The target is the osmotically inducible protein OsmC from Flavobacterium, or possibly one domain of it.

Target sequence: MKTSQEYQVDLECQLNGTAKVSAVIFNNDIEVSSYSCLKNLDENAWSAEHLFLAAVESSYMTAFFNTAKHKGIKFKKFKSSARAAILLSDEFSEITDIVLRPMAVIEESKMINKTLKIFSICKEHCLVLKALNVRLHIFPSVSLE

The site combines a strand surface bearing R101, M103 and H137, a loop containing F139, and a helix bearing I112 and L116. The binder is a 74-residue minibinder.

Starting binder: MKIYYLLDDEEQLDELIELLKEDFGGPKLEEIDAEDDDDDNFLYVKQYKVGGMIITFRVYQVGKGILLIVDIEN

Backbone model:
């Protein structure tokens, strides 16, 4: 028997600019931008685009961690970068492409091939990636410490 | 430092190499001669110089996929 799981976040924005995203189970809020990310380069606020990329990053990391644990693969670090291509028009903006470059840093060269094969499984088990309607370009890598 | 990528096909490989070349300097990269590997699965090598770094892309066939090894030397 399968169960469902729900996630909830709430947003509140004051008239004069700063918005906060919260969830009942967390003590800390995420400060988000009420303006274009270009206008807010010097602030501590996250743009919607950066939050979206952060969700992609953390979802992929979680899939990798879970798969690595299941397969008994050890690693020292996980690092990743993500960037998005955005199409801008007068009426709409649209994220069209995401480039994701995850990296696992391992100790033993004999584990390179097995670790690389974990990445081929991860995209099939990533909840956030399955929800996307974008062209997704993933270049997973392994490095030795 | 060596970085290992397992890729599905040549299209993905070409896309990645262009991204990596831009990371390492784009037009500042100077292609230099590189010696082929004698591995049976070896496909090709491209080597570049930029500043004090040498960047080597070695490409191998691995089953139906492609292995790219990026070797960065200072």
């Amino acid at each position: 028997m399968k169960t469902s799981q729900e996630y909830q976040v709430d947003l509140e924005c004051q008239l004069n600019g700063t918005a906060k995203v919260s969830a009942v189970i967390f003590n800390n809020d995420i400060e988000v931008s009420s303006y274009s990310c270009l206008k807010n380069l010097d602030e501590n606020a996250w743009s919607a685009e950066h939050l979206f990329l952060a969700a992609v990053e953390s979802s992929y990391m979680t899939a990798f961690f879970n798969t690595a644990k299941h397969k008994g693969i050890k690693f020292k670090k996980f690092k990743s970068s993500a960037r998005a291509a955005i199409l801008l028009s007068d009426e709409f903006s649209e994220i069209t492409d995401i480039v994701l470059r995850p990296m696992a840093v391992i100790e033993e060269s004999k584990m390179i091939n097995k670790t690389l094969k974990i990445f081929s499984i991860c995209k099939e088990h990533c909840l956030v990636l399955k929800a996307l309607n974008v062209r997704l370009h993933i270049f997973p890598s392994v490095s030795l410490e | 430092m060596k970085i290992y990528y397992l890729l599905d096909d040549e299209e993905q490989l070409d896309e990645l190499i262009e991204l990596l070349k831009e990371d390492f300097g784009g037009p500042k990269l100077e292609e230099i001669d590189a010696e082929d590997d004698d591995d049976d699965n070896f496909l090709y090598v491209k080597q570049y110089k930029v500043g004090g770094m040498i960047i080597t892309f070695r490409v191998y066939q691995v089953g139906k996929g492609i292995l790219l090894i990026v070797d960065i030397e200072n």

Its first strand pairs with the target's backbone at V142, while its first helix lies across H137, F139 and R101. All structures and binding outcomes here are computational predictions, with no assay behind them.

Each variant is built on the current lead, the best design so far, and its mutations are discarded unless it takes over. Mutated positions always belong to the binder.

## Variant 1

K46I and Q47A alter second-strand residues that have no lasting contact with the target. Is the change neutral for binding?

Prediction: Yes, about neutral. Neither replacement engages the target, which probably explains the indifference. The starting design remains the current lead.

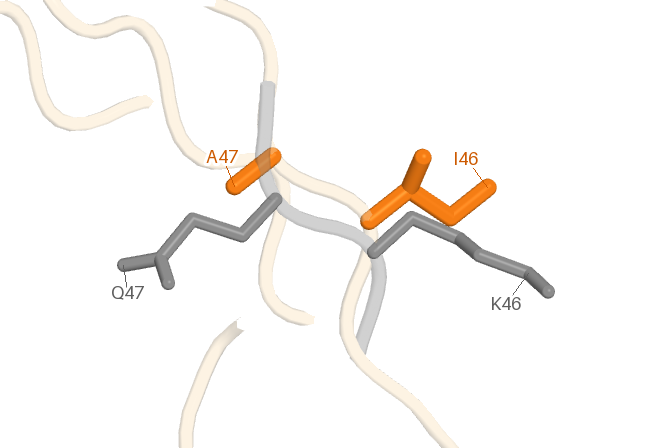
K46I and Q47A, with no target residue near enough to draw; close-ups show old side chains in gray, new ones in orange and target residues in blue. In every panel, a dashed line is a polar contact in that particular model; a bond that most other predictions lack is treated as absent in the text.

## Variant 2

L16F and L19M replace helix leucines resting on the target's F139, and L67R replaces a fourth-strand leucine grazing its L116. Which word fits the binding, stronger or weaker?

Prediction: Weaker. F16 adds contact with the target's R101, M19 reaches R83 and V99, and R67 hydrogen-bonds to N113. However, binder Y5 loses F139 and binder E15 loses H137, suggesting that the larger helix residues unsettle their neighbors.

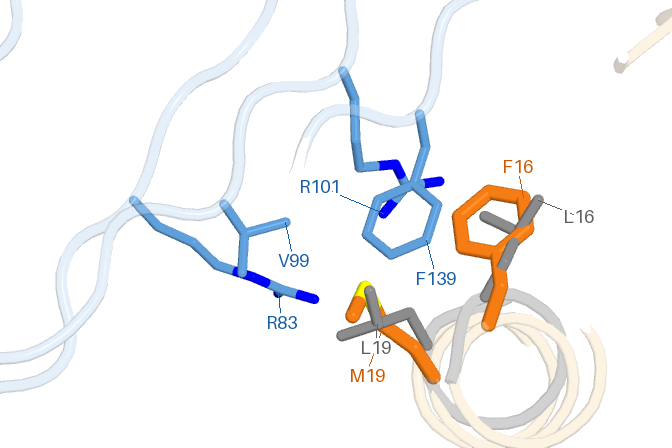
L19M and L16F beside target R83, V99, R101 and F139.

## Variant 3

L19Q and D23S change the helix where L19 touches the target's F139 and D23 forms a salt bridge with its R101. Is binding gained or reduced?

Prediction: Reduced. Q19 hydrogen-bonds to R101 but leaves F139, and S23 only brushes R101. A neutral hydrogen bond seems poor compensation for hydrophobic packing and a charge pair.

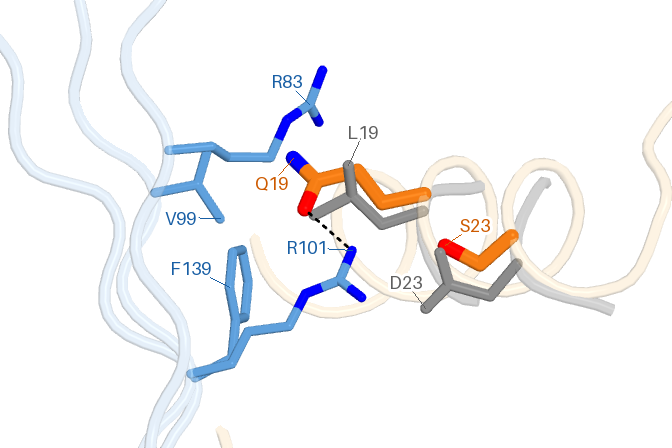
L19Q and D23S near target R83, V99, R101 and F139.

## Variant 4

Y5W enlarges a first-strand residue lying against the target's F139 and S141, while L16E puts an acid in place of a leucine touching F139. Up, down or flat for binding?

Prediction: Far down. The binder has no reliable placement, so its contacts cannot be read. Burying a charge against a phenyl ring is a plausible cost, though tryptophan's bulk may contribute.

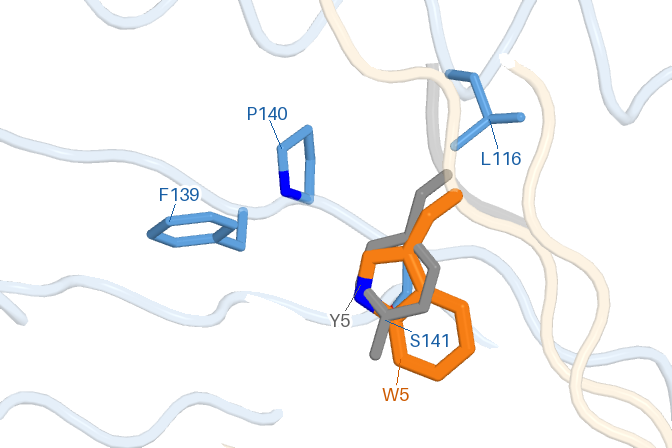
Y5W with target L116, F139, P140 and S141.

## Variant 5

E31P in a loop and K46I in the second strand change residues with no stable target contact. L67R replaces the leucine skimming the target's L116. Before ordering this variant, would you expect better or worse binding than the current lead?

Prediction: Better. R67 hydrogen-bonds to the target's N113, while P31 and I46 stay out of the interface. Arginine's reach may help, and proline may stiffen the loop, but neither is tested alone. All three mutations carry forward in the new current lead.

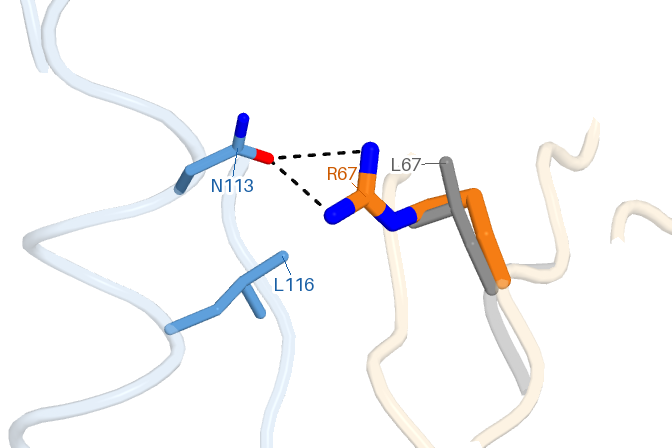
L67R beside target N113 and L116.

## Variant 6

L6I alters the first-strand contact with the target's L116. In the helix, E15N replaces a glutamate that hydrogen-bonds to H137 and touches F139, and L16F enlarges another F139 partner. Is this neutral for binding?

Prediction: No, it is strongly detrimental. I6 keeps L116 and F16 adds R101, but N15 is disengaged. Binder Y5 and L19 lose F139, although L7 gains it. Asparagine may be too short for H137, and phenylalanine may again crowd the area.

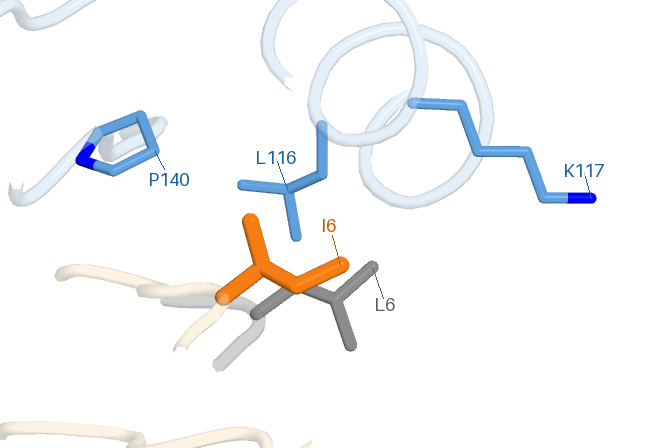
L6I near target L116, K117 and P140.

## Variant 7

Y5W changes the tyrosine now touching the target's F139, P140 and S141. Q12F replaces a helix glutamine that meets F139 and hydrogen-bonds to the backbone of I138. Stronger or weaker binding?

Prediction: Weaker. W5 hydrogen-bonds to the F139 backbone but gives up P140, and binder L7 gains F139. F12 keeps F139 but cannot supply the bond to I138, a likely cost. Since W5 allows a defined complex here, L16E becomes the likelier disruptor in variant 4.

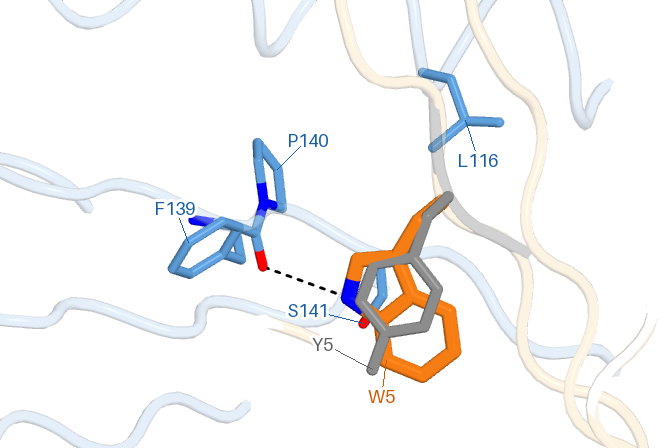
Y5W against target L116, F139, P140 and S141.

## Variant 8

Y4F and L6I alter first-strand residues touching the target's I112 and L116, respectively, and R67L removes the arginine bonded to N113. Is binding gained or reduced?

Prediction: Greatly reduced. F4 keeps I112 and the backbone pairing and adds L144, while I6 keeps L116. L67 loses touch with the target. The missing N113 bond may matter, but these contacts hardly explain so large a drop.

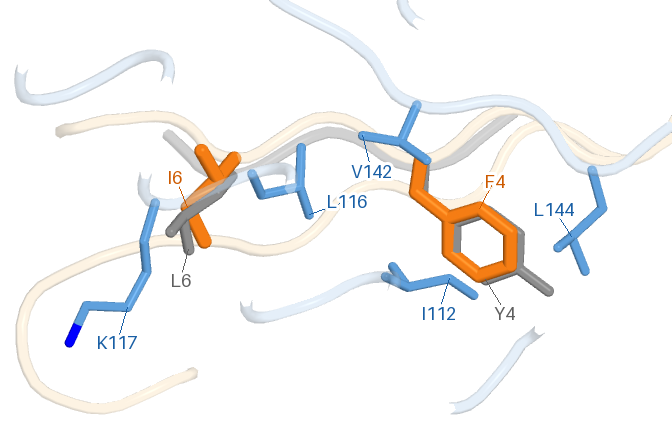
Y4F and L6I among target I112, L116, K117, V142 and L144.

## Variant 9

L20Y enlarges a helix residue at the fringe of the target's R101, and G65K changes a fourth-strand glycine with no regular target contact. Does binding go up, go down or stay flat?

Prediction: Up. Y20 still only grazes R101, and K65 remains uninvolved. The gains appear elsewhere: binder M1 meets M103, L19 meets R101, and E22 forms a salt bridge with R83. The effect seems indirect, perhaps through a better seated helix or a steadier strand. Both mutations carry forward in the new current lead.

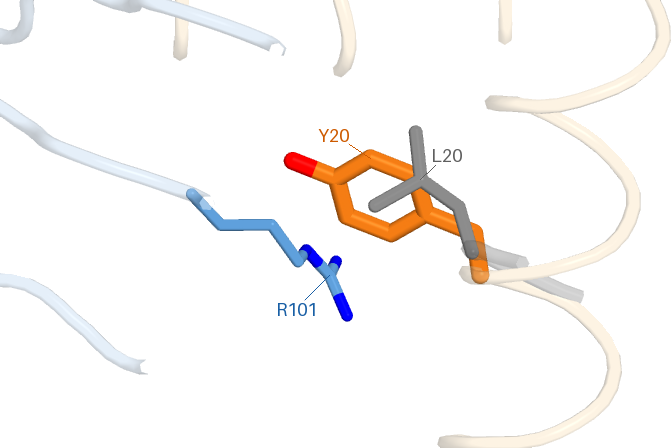
L20Y beside target R101.

## Variant 10

M1T shortens the first-strand residue touching the target's M103. L19Y enlarges the helix leucine nestled against V99, R101 and F139. If you ordered this one, should you expect better or worse binding?

Prediction: Worse. T1 loses M103, and Y19 trades R101 for R83. Threonine probably lacks the reach, and a rigid ring may fit less well than leucine.

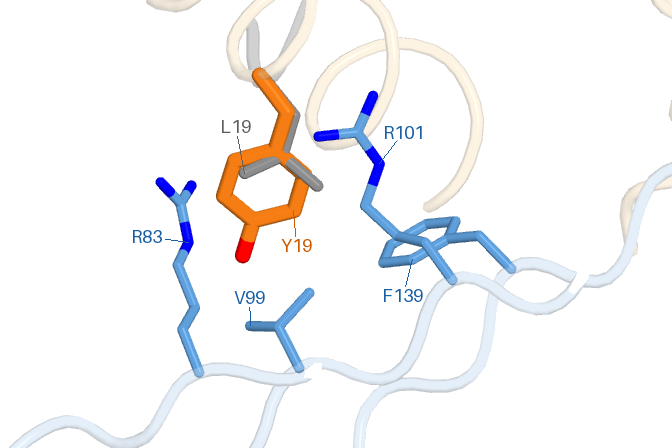
L19Y with target R83, V99, R101 and F139.

## Variant 11

I3D puts an acid in the first strand against the target's M103. E15N shortens the partner of H137, and Y20L restores leucine near R101. Is the combination neutral for binding?

Prediction: No, it is very detrimental. D3 hydrogen-bonds to S143 instead, N15 only skims F139, and L20 remains marginal. Binder M1 loses M103, L19 loses F139 and E22 loses R83. Uncovering M103 while loosening the helix could explain the fall.

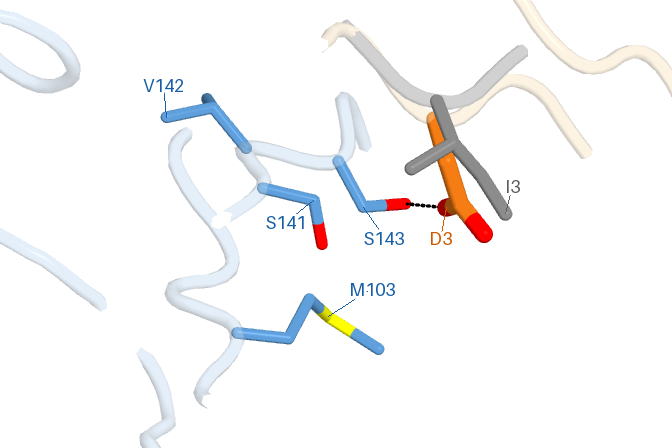
I3D near target M103, S141, V142 and S143.

## Variant 12

K2E reverses a first-strand charge just within reach of the target's V142 to L144. Q12K and E15L replace the helix residues hydrogen-bonded to I138 and H137. Which describes the binding, stronger or weaker?

Prediction: Weaker. E2 stays peripheral. K12 and L15 still touch F139, but their hydrogen bonds are gone, and binder L19 leaves R101. Covering F139 seems insufficient without the polar anchors beside it.

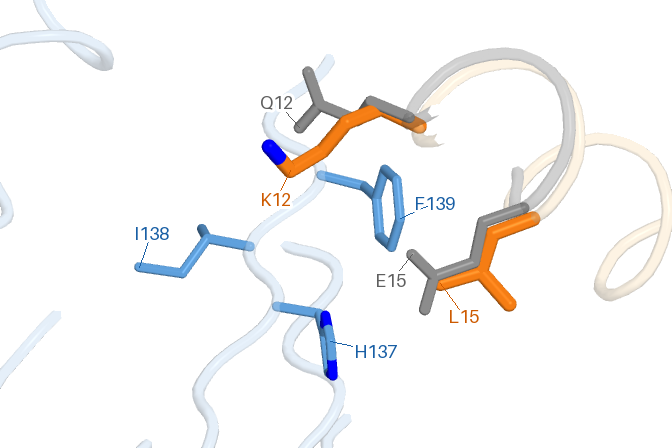
E15L and Q12K beside target H137, I138 and F139.

## Variant 13

Y20D puts an acid at the helix position grazing the target's R101, while D23Y removes the acid already paired with it. Is binding gained or reduced?

Prediction: Reduced. D20 takes over the salt bridge and binder Y5 hydrogen-bonds to R101, but Y23 has no lasting partner. Binder L19 loses R101 and E22 loses R83, so the location of the charge pair appears to matter.

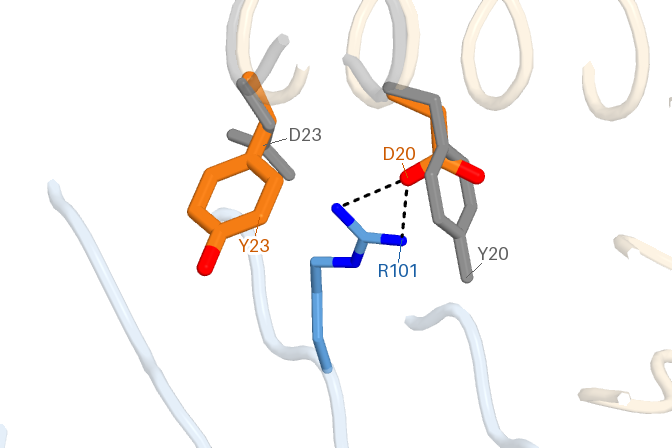
Y20D and D23Y around target R101.

## Variant 14

L19S shrinks the helix leucine contacting the target's V99, R101 and F139, and E22I removes the acid paired with R83. Up, down or flat for binding?

Prediction: Far down. S19 offers only a hydrogen bond to R101, and I22 is disengaged. Binder E15 also loses H137, and M1 loses M103. As with Q19, a polar side chain seems a poor match for this hydrophobic patch.

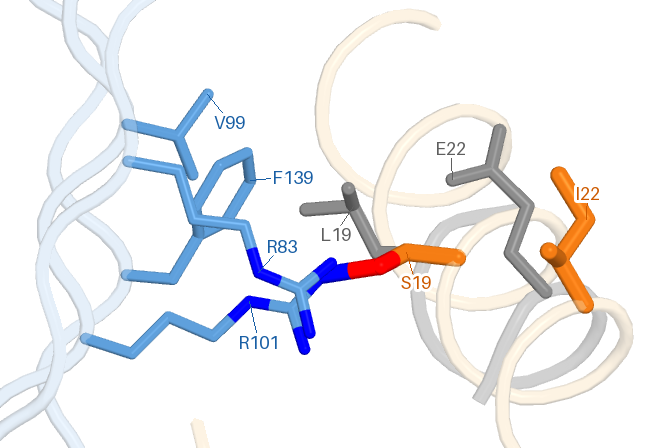
L19S and E22I near target R83, V99, R101 and F139.

## Variant 15

Y4L, L6V and L16V shrink the residues touching the target's I112, L116 and F139, respectively. Would an order for this variant be expected to bring a better or worse binder?

Prediction: Much worse. Each keeps its partner, and binder K2 gains a backbone bond to S143 while L19 reaches R83. Yet Q12 loses its bond to I138, and E15 leaves H137. Smaller side chains may let the binder settle out of line with these anchors.

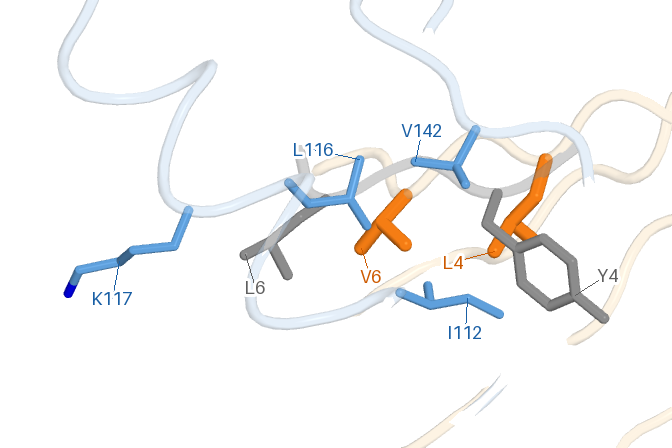
Y4L and L6V with target I112, L116, K117 and V142.

## Variant 16

Y4I and L6S reduce the strand residues facing the target's I112 and L116, and D23K reverses the charge paired with R101. Is this neutral for binding?

Prediction: No, it is severely detrimental. I4 and S6 keep their partners, but K23 brings a positive charge close to R101. Binder M1 loses M103, L19 loses R101 and E22 loses R83. Repulsion and thinner hydrophobic packing probably both contribute.

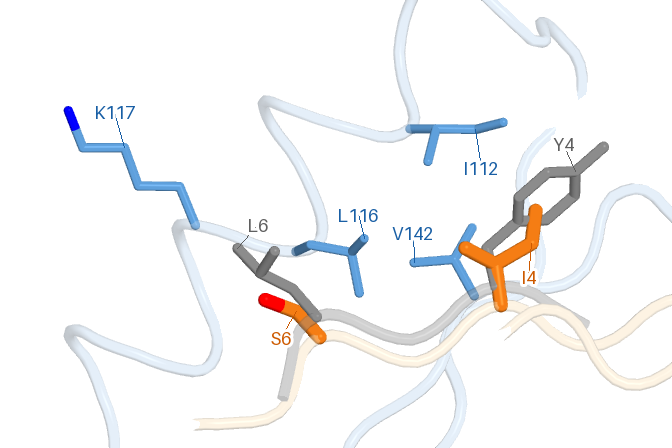
Y4I and L6S facing target I112, L116, K117 and V142.

## Variant 17

K2L changes the lysine skirting the target's V142 to L144. L16R charges a position against F139, and E22K reverses the charge facing R83. Stronger or weaker binding?

Prediction: Far weaker. No dependable binding arrangement emerges, just as when position 16 carried glutamate. A buried charge there and repulsion from R83 are both plausible causes.

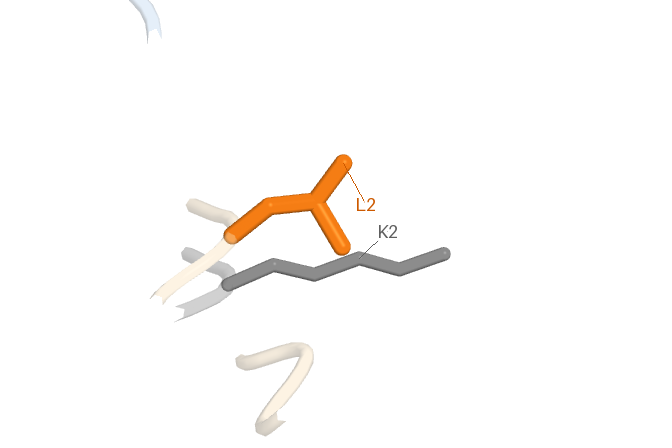
K2L, with no target residue close enough to show.

## Variant 18

E15Y, L19Y and D23Y line the helix with tyrosines, replacing the partner of the target's H137, the leucine against V99, R101 and F139, and the acid paired with R101. Is binding gained or reduced?

Prediction: Sharply reduced. Y15 meets V99 and F139 but not H137, Y19 touches and hydrogen-bonds to R101 alone, and Y23 is disengaged. Binder K2 gains a backbone bond to S143, but M1, Q12 and E22 lose M103, I138 and R83, respectively. The rings probably displace the helix.

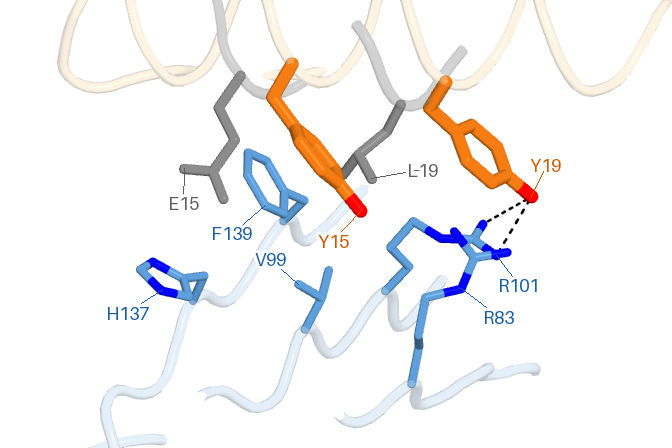
L19Y and E15Y among target R83, V99, R101, H137 and F139.

## Variant 19

E15F and E22W put aromatics in place of the helix glutamates bonded to the target's H137 and R83. Up, down or flat for binding?

Prediction: Down. F15 lies against V99, H137 and F139 without a hydrogen bond, W22 finds no stable partner, and binder Q12 loses its bond to I138. Extra hydrophobic contact apparently does not repay the polar losses.

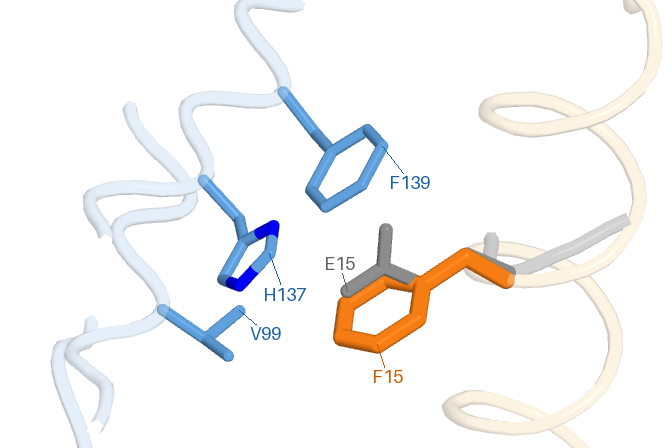
E15F against target V99, H137 and F139.

## What this target wants

The overall best design is variant 9, carrying L20Y, E31P, K46I, G65K and L67R. Its predicted binding is far better than the starting design's, and its interface is modelled with confidence.

Final binder: MKIYYLLDDEEQLDELIELYKEDFGGPKLEPIDAEDDDDDNFLYVIQYKVGGMIITFRVYQVGKKIRLIVDIEN

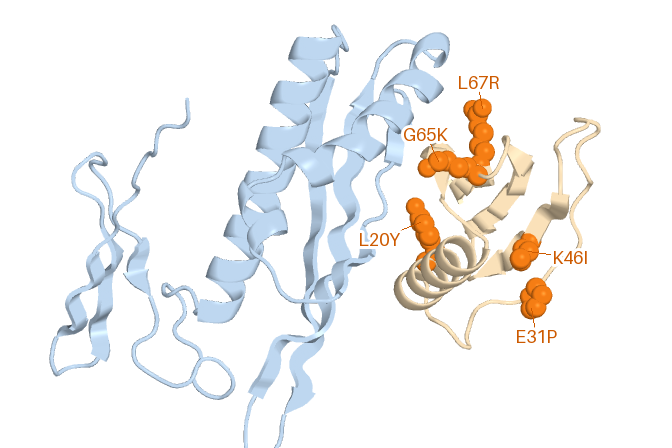
The final complex, with the target in pale blue, the binder in pale orange and side chains that differ from the start as orange spheres.

The predictions favor a first strand paired with the target's V142, with hydrophobic M1 and I3 covering M103, Y4 against I112 and L6 against L116. Around the target's F139, they favor binder Y5 and medium-sized, nonpolar leucines at 16 and 19.

They also favor polar partners around this patch: binder Q12 for the I138 backbone, E15 for H137, acids at 22 and 23 for R83 and R101, and R67 for N113.

The changes to avoid, by these predictions, are charge at 16, polar residues at 19, positive charges facing the target's arginines, shrunken strand contacts, and aromatics replacing the helix's established contacts. Both computed gains come from mutations at or beyond the rim that leave the central residues intact. Because every variant combines mutations, each single-position preference remains an inference.